Student: How can a small protein cover a site that mixes nonpolar side chains, exposed strand backbone and charged groups, when every polar atom it buries must give up water? The target is a cysteine peptidase family C39 domain-containing protein from Thermaceae.

Target sequence: MKAYRVDLEGLADYFRRGGLPVIGHVTKPQLHFLVIAGIVDPPGDGPAQVLLADPSWGRRIVPIEALVTEKGFSGVILLALPRSAAQMGRVRANQEAELSWALSRLRRLEALGGRWP

Starting minibinder: QLYPSPESVRDALRAAVLLLFPTGSDEDDFVFVANASPKLRKKARKFLRKAKALLDNDDDDEEFIRRYRKYRRLFSQ

In silico complex, binder last:
């Protein structure tokens, strides 16, 4: 049995190919789990962002690099694959809604010149 | 650091649970794939079960936060 850790390039490729949300294991400030919902590209030339549903710190939109530098992503993920097309569709719809919310928030931040709280 | 408000915690837990488990589903509707040891995989699945349980309870904010703190300690190792 092998454990293979996922790096940020691999995670970005996974989401850009339409990957489902995953549980991620992070180490900062302490070991905990969160859900990585997906990747969004903000308007302009800014770095790709990921949406985190973190039970410890709330929903967060962070640059993908911050997953390592600020959260200490271990490279460990867990994926829950729906057994039916109906449930796949529901998971996708929820993911799309969350990513749309995140992108809308990033667009408003750009329009406000980065003064978003 | 300050703890988030009960509303913020519920929002984050709801997003985390619904991103993985749509309304009306359970663990048997899914195949779990992980690049983790069996122990860590088991703990990650317990994280999801406990998150869902916190949301399914009809607790007031005080009781919810008390249960949430226990949940958080389980996964802060």
């Amino acid at each position: 049995m092998k454990a293979y850790r996922v790096d940020l390039e691999g995670l970005a490729d996974y989401f850009r190919r339409g990957g489902l949300p995953v549980i991620g294991h992070v180490t900062k400030p302490q070991l905990h789990f969160l859900v990585i919902a997906g990747i969004v590209d903000p308007p302009g030339d800014g770095p790709a962002q990921v949406l985190l549903a973190d039970p410890s710190w709330g929903r967060r939109i962070v640059p993908i690099e911050a997953l390592v530098t600020e959260k200490g992503f271990s490279g460990v993920i867990l994926l829950a694959l729906p057994r039916s097309a109906a449930q796949m569709g529901r998971v996708r719809a929820n993911q799309e809604a969350e990513l749309s919310w995140a992108l809308s928030r990033l667009r408003r931040l750009e329009a406000l010149g980065g003064r978003w709280p | 650091q300050l703890y988030p408000s009960p509303e913020s915690v519920r929002d984050a837990l709801r997003a985390a649970v619904l991103l993985l488990f749509p309304t009306g589903s359970d663990e048997d509707d899914f195949v779990f794939v992980a690049n983790a040891s069996p122990k860590l995989r088991k703990k990650a699945r317990k994280f999801l079960r406990k998150a869902k349980a916190l949301l399914d309870n009809d607790d007031d904010d005080e009781e919810f936060i008390r249960r949430y703190r226990k949940y958080r300690r389980l996964f802060s190792q």

Tutor: The starting binder lays its first helix across target V35, pairs a strand with target L79 and L81, and brings two more helices against target F33 and P55. All structures and outcomes here are computed rather than measured, with each effect judged by comparing predicted interfaces.

Student: What do the binder mutations S8P+A15Y do?

Tutor: The variant is predicted to bind far worse than the start, which remains the incumbent, our best design so far. Binder Y15 adds a hydrogen bond to target R59 and reaches target E98, but neighbouring A16 loses target V35. Proline gives up serine's faint contact with target G58 and may disturb the first helix.

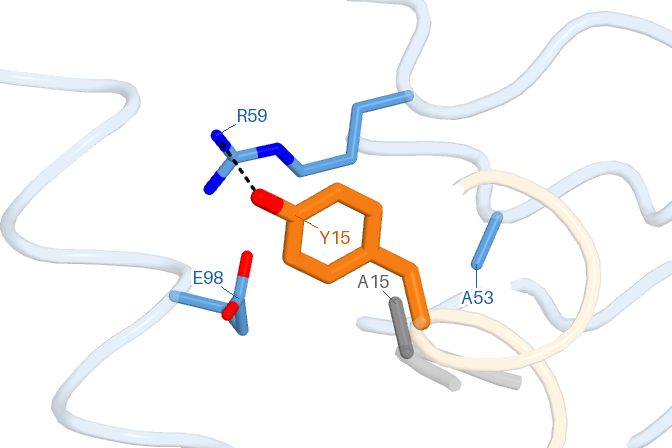
A15Y is shown with the old side chain gray, the new one orange, and target A53, R59 and E98 blue. Each close-up shows one of several predicted models, with close polar atoms joined by dashes; the discussion ignores those that don't recur across predictions.

Student: And D28W+Y68Q?

Tutor: These are predicted to impair binding severely. In the incumbent, D28 makes a backbone hydrogen bond with target R83, while Y68 rests on target P55 and bonds to its backbone. The variant cannot be placed reliably, so its new contacts are unknown.

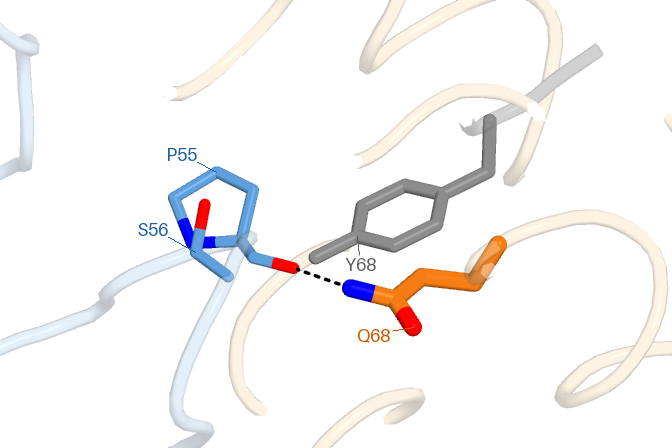
Y68Q is shown with target P55 and S56.

Student: What about R72E+F75D?

Tutor: This variant is predicted to bind better and becomes the incumbent. Where arginine only leaned on target S56, glutamate hydrogen-bonds to target Q30 and S56, suggesting that this polar patch suits an acceptor. Binder Y68 and R69 also gain bonds to target S56. Aspartate keeps little of phenylalanine's contact with target F33, though the two mutations' effects cannot be separated.

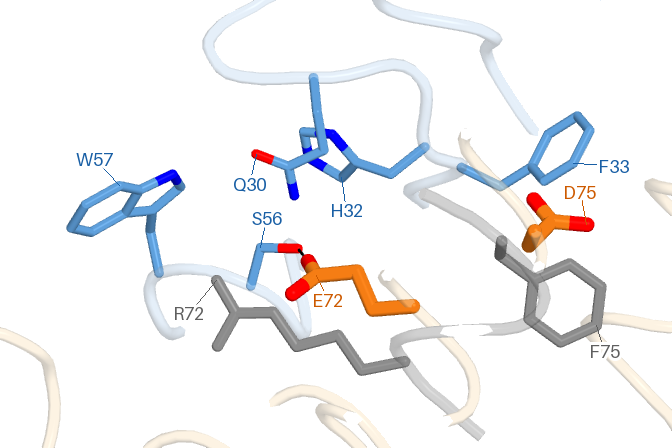
R72E+F75D is shown with target Q30, H32, F33, S56 and W57.

Student: How does F32M+A34V fare?

Tutor: It is predicted to be highly damaging, and no dependable pose emerges. The incumbent's strand sets F32 against target A80 and A34 against target L78. Losing a flat ring or adding a branch might spoil that fit.

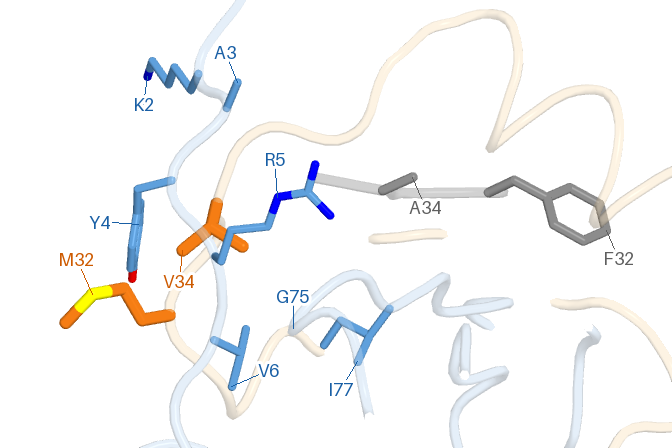
F32M+A34V is laid onto the earlier pose, beside target K2, A3, Y4, R5, V6, G75 and I77.

Student: What happens with L19S+S37L?

Tutor: Much worse binding is predicted, with a shifted pose. From the first helix, binder L19 spans target P21, V35, A37 and E98, whereas serine retains only P21, probably leaving nonpolar surface uncovered. The new loop leucine merely grazes target R5.

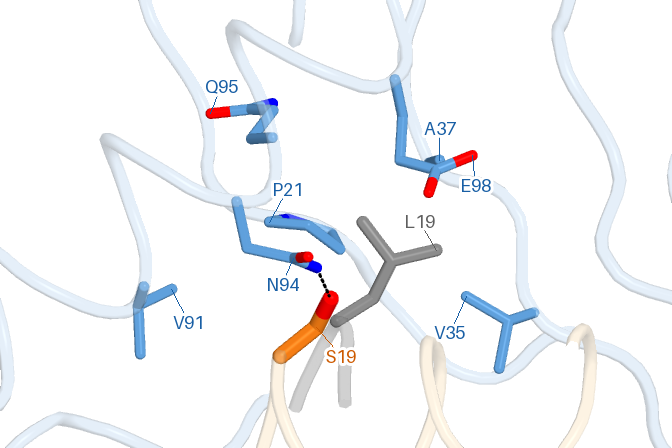
L19S is shown with target residues including P21, V35, A37 and E98.

Student: And A36T+E72Y?

Tutor: The pair is predicted to be strongly deleterious. Threonine in the binder loop makes fuller contact with target V76, but tyrosine trades glutamate's bonds to target Q30 and S56 for contact with P55. Binder Y68 and R69 lose their bonds to target S56 too, so the cost may lie in that network.

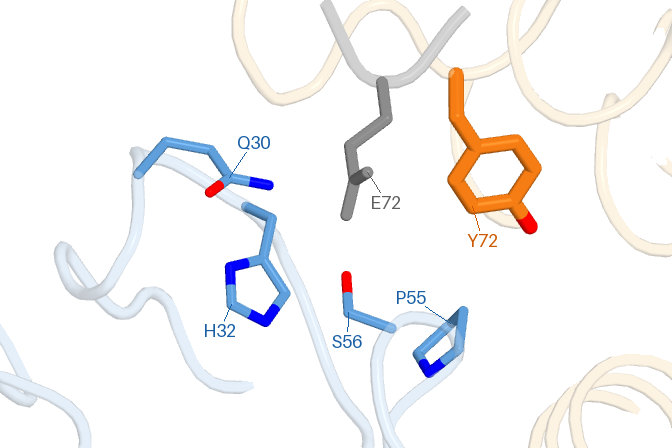
E72Y is shown with target Q30, H32, P55 and S56.

Student: What does L20Y+S25T do?

Tutor: It is predicted to impair binding greatly. Binder L20 sits among target P21, I23 and V35. Tyrosine bonds to the backbone of target I23 and reaches A80 but leaves P21, perhaps being too long for this spot. In the loop, threonine loses serine's slight touch on target Q87.

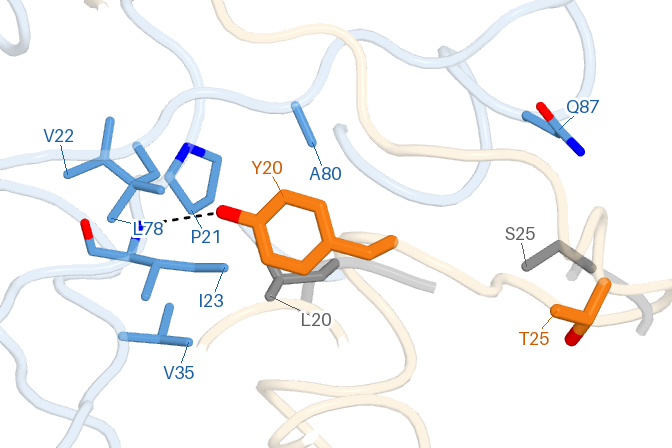
L20Y+S25T is shown with target residues including P21, I23, V35, A80 and Q87.

Student: How about L19F+F30Q?

Tutor: This variant is predicted to bind far worse. Binder F19 keeps leucine's partners, but Q30 only skims target A80, L81 and P82, where the strand's ring used to rest. Binder D28 and D29 also lose their backbone bonds with target R83. That points toward F30Q without clearing L19F.

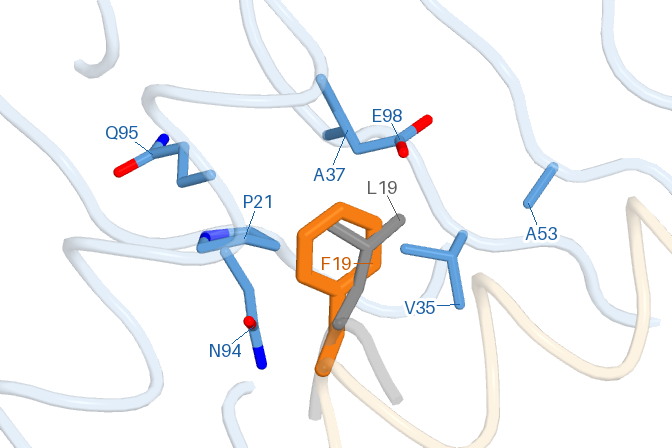
L19F is shown with target residues including P21, V35, A37 and E98.

Student: And V31D+A34Y?

Tutor: Together they are predicted to be very damaging. Aspartate keeps valine's contacts and adds a salt bridge to target R83, while tyrosine still meets target L78. However, binder N35 loses its backbone pairing with target I77. Aspartate's poor fit to strands or tyrosine's bulk may matter, but the contacts do not settle it.

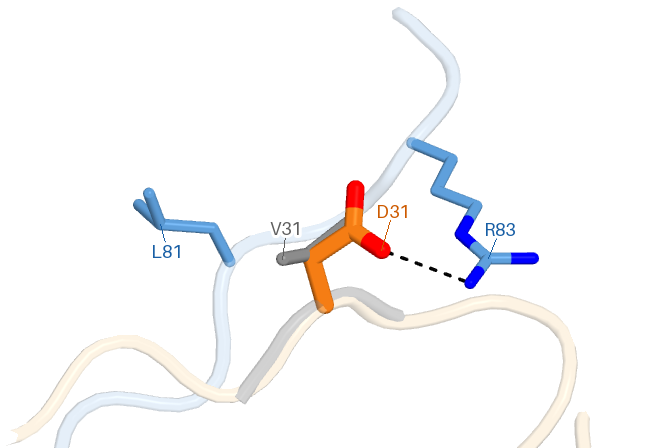
V31D is shown with target L81 and R83.

Student: What comes of A36S+E72L?

Tutor: Binding is predicted to be much worse. Serine settles against target V76, which alanine hardly reached. Leucine touches target S56 but cannot reproduce glutamate's hydrogen bonds to it or to target Q30, suggesting that covering this patch is not enough.

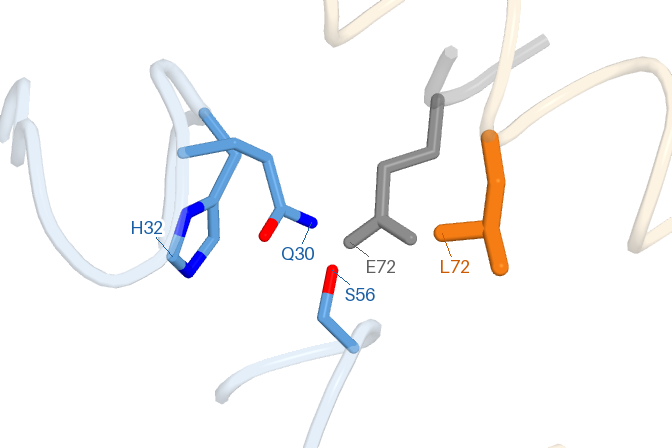
E72L is shown with target Q30, H32 and S56.

Student: What about A34S+D75F?

Tutor: The pair is predicted to be beneficial, and both mutations enter the incumbent. Serine keeps alanine's contact with target L78 and adds a hydrogen bond to the backbone of target I77, although binder N35 loses its backbone pairing there. A small hydroxyl plausibly suits this strand edge. The restored F75 only brushes target L31 and F33, but may share the credit.

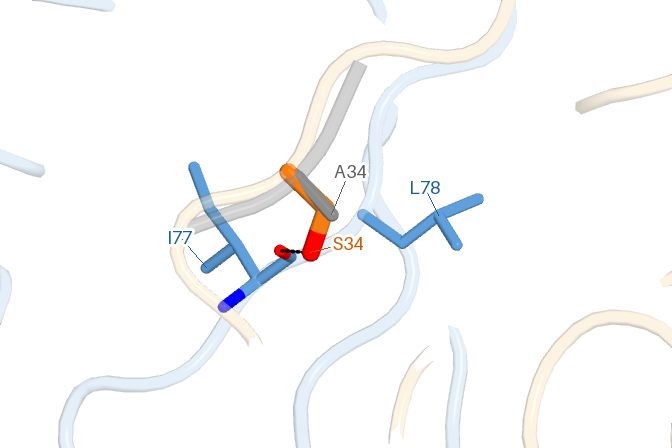
A34S is shown with target I77 and L78.

Student: How does P22Y+D28E compare?

Tutor: It is predicted to bind far worse, with no trustworthy placement. The incumbent's P22 lies against target R90 and V91, and its D28 has the backbone bond with target R83. Proline's rigidity may help shape this binder loop.

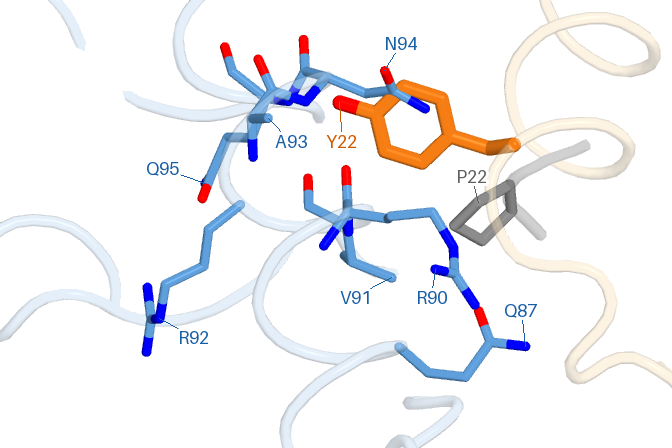
P22Y is laid onto the earlier pose, near target residues including Q87, R90, V91 and N94.

Student: And Y3T+A15Y?

Tutor: These are predicted to be highly deleterious. Threonine abandons binder Y3's contact with target W57. Binder Y15 reaches target A53 and hydrogen-bonds to E98, but the salt bridge from binder D11 to target R59 disappears, as does binder A16's contact with target V35.

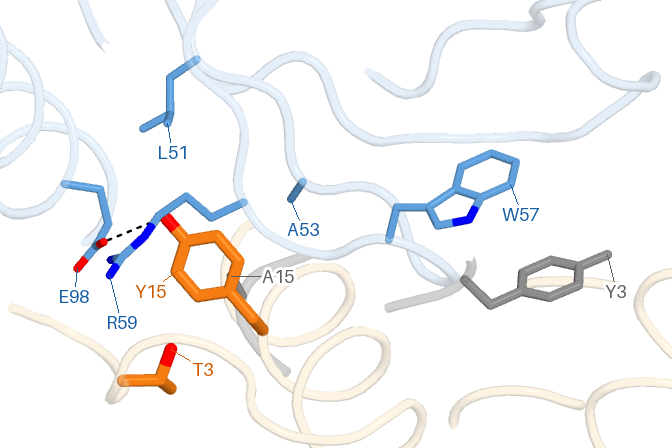
Y3T+A15Y is shown with target L51, A53, W57, R59 and E98.

Student: What of A15Y+A44V?

Tutor: It is predicted to bind worse. Valine in the second helix keeps target F33 and adds L78. Tyrosine again bonds to target E98, and binder D11 again loses its salt bridge. Every A15Y variant sheds nearby contacts, so the ring may displace its helix, though it is never tested alone.

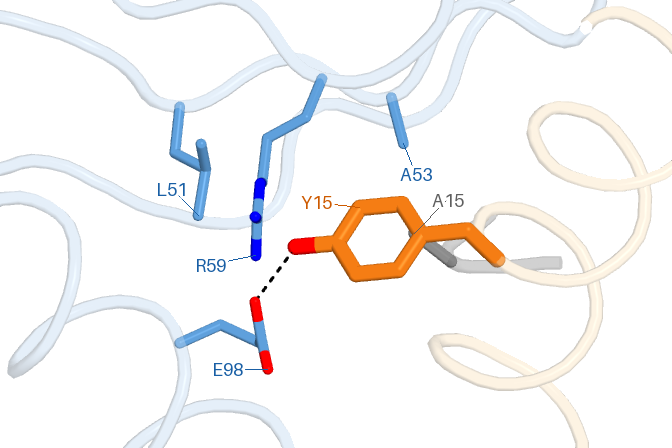
A15Y is shown with target L51, A53, R59 and E98.

Student: What does P4Y+A12F do?

Tutor: It is predicted to impair binding sharply. Binder residue 4 leaves target W57 for Q30 and S56. Alanine lay against target G58 and R59, whereas phenylalanine reaches a patch including target F33, V35 and P55. Binder L13, A15 and A16 all lose contacts, as though the ring props the helix away.

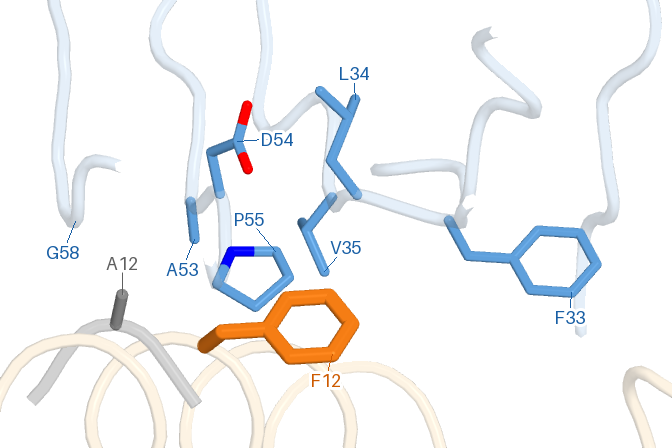
A12F is shown with target residues including F33, V35, A53, P55 and G58.

Student: And L20N+F30L?

Tutor: Far worse binding is predicted. Of leucine's target partners P21, I23 and V35, asparagine retains only I23. Binder L30 scarcely reaches target A80, where phenylalanine covered A80, L81 and P82. Both mutations appear to thin the hydrophobic interface.

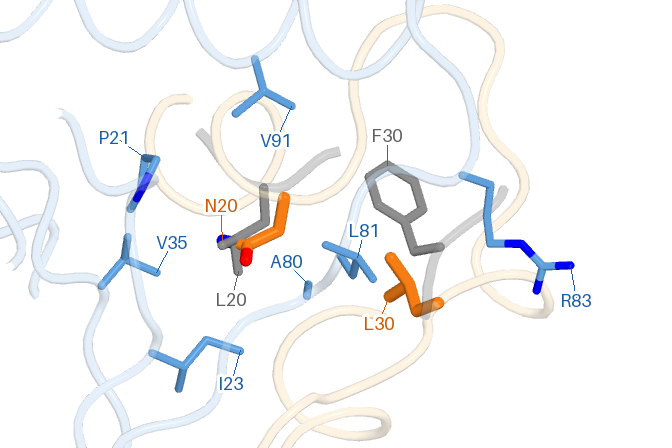
L20N+F30L is shown with target residues including P21, I23, V35, A80 and L81.

Student: How about A36V+Y68K?

Tutor: The combination is predicted to be severely damaging. Valine finds target A3, but adjacent binder N35 loses its bond to target G75. Lysine makes only glancing contact with target P55 and S56, probably a poor substitute for tyrosine's ring packing and hydrogen bonds.

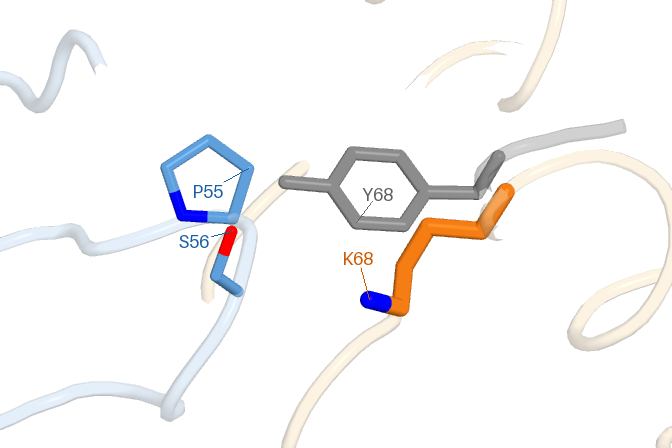
Y68K is shown with target P55 and S56.

Student: What happens with F30E+V31M?

Tutor: The variant is predicted to bind much worse, and its pose is uncertain. Binder F30 covered target A80 through P82, while V31 paired with the backbone of target L81. Burying a charge in the ring's place would plausibly be costly.

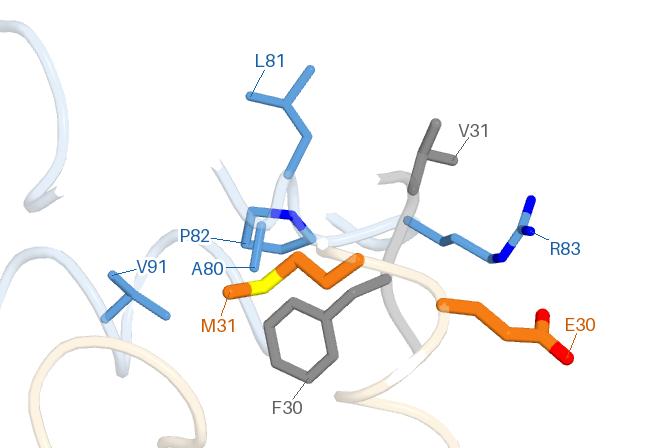
F30E+V31M is laid onto the earlier pose, beside target A80, L81, P82, R83 and V91.

Student: And A16G+E72A?

Tutor: These are predicted to be strongly deleterious, and the binder shifts. Glycine leaves alanine's place on target V35, lightly touching A80 and L81 instead, and may loosen the helix. Binder A72 has no lasting contact to replace the bonds to target Q30 and S56.

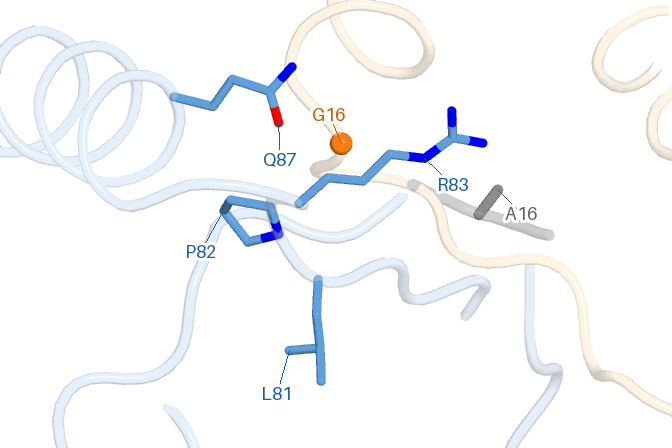
A16G is shown with the old binder laid onto the new pose, near target L81, P82, R83 and Q87.

Student: Which design comes out best overall?

Tutor: The incumbent carrying A34S+R72E, with position 75 back at phenylalanine. It is predicted to bind far better than the start, with a confidently modelled interface.

Final sequence: QLYPSPESVRDALRAAVLLLFPTGSDEDDFVFVSNASPKLRKKARKFLRKAKALLDNDDDDEEFIRRYRKYERLFSQ

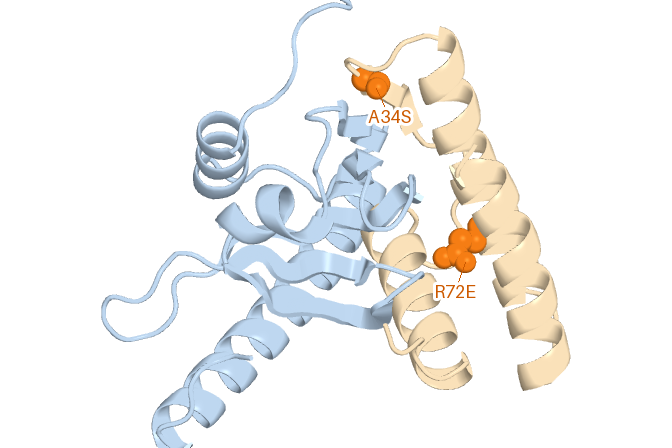
The final complex shows the target in pale blue, the binder in pale orange, and the A34S and R72E side chains as orange spheres.

Student: So what does this target want from a binder?

Tutor: The predictions favor a hydrophobic centre: binder L19 and L20 over target P21 and V35, and F30 over target A80 through P82. They favor keeping the binder's strand, where V31 and V33 pair with the target backbone, and its loop proline, P22. Around these, they favor serine at binder 34 for the backbone of target I77, tyrosine at 68 for target P55 and S56, and glutamate at 72 for target Q30 and S56.

They disfavor large rings at binder 12 and 15, polar replacements at 19, 20 and 30, bulk at 34, and giving up the hydrogen bonds at 72. Because the mutations come in pairs, each preference is an inference. Across them, the predictions favor new polar contacts that leave the surrounding packing largely intact.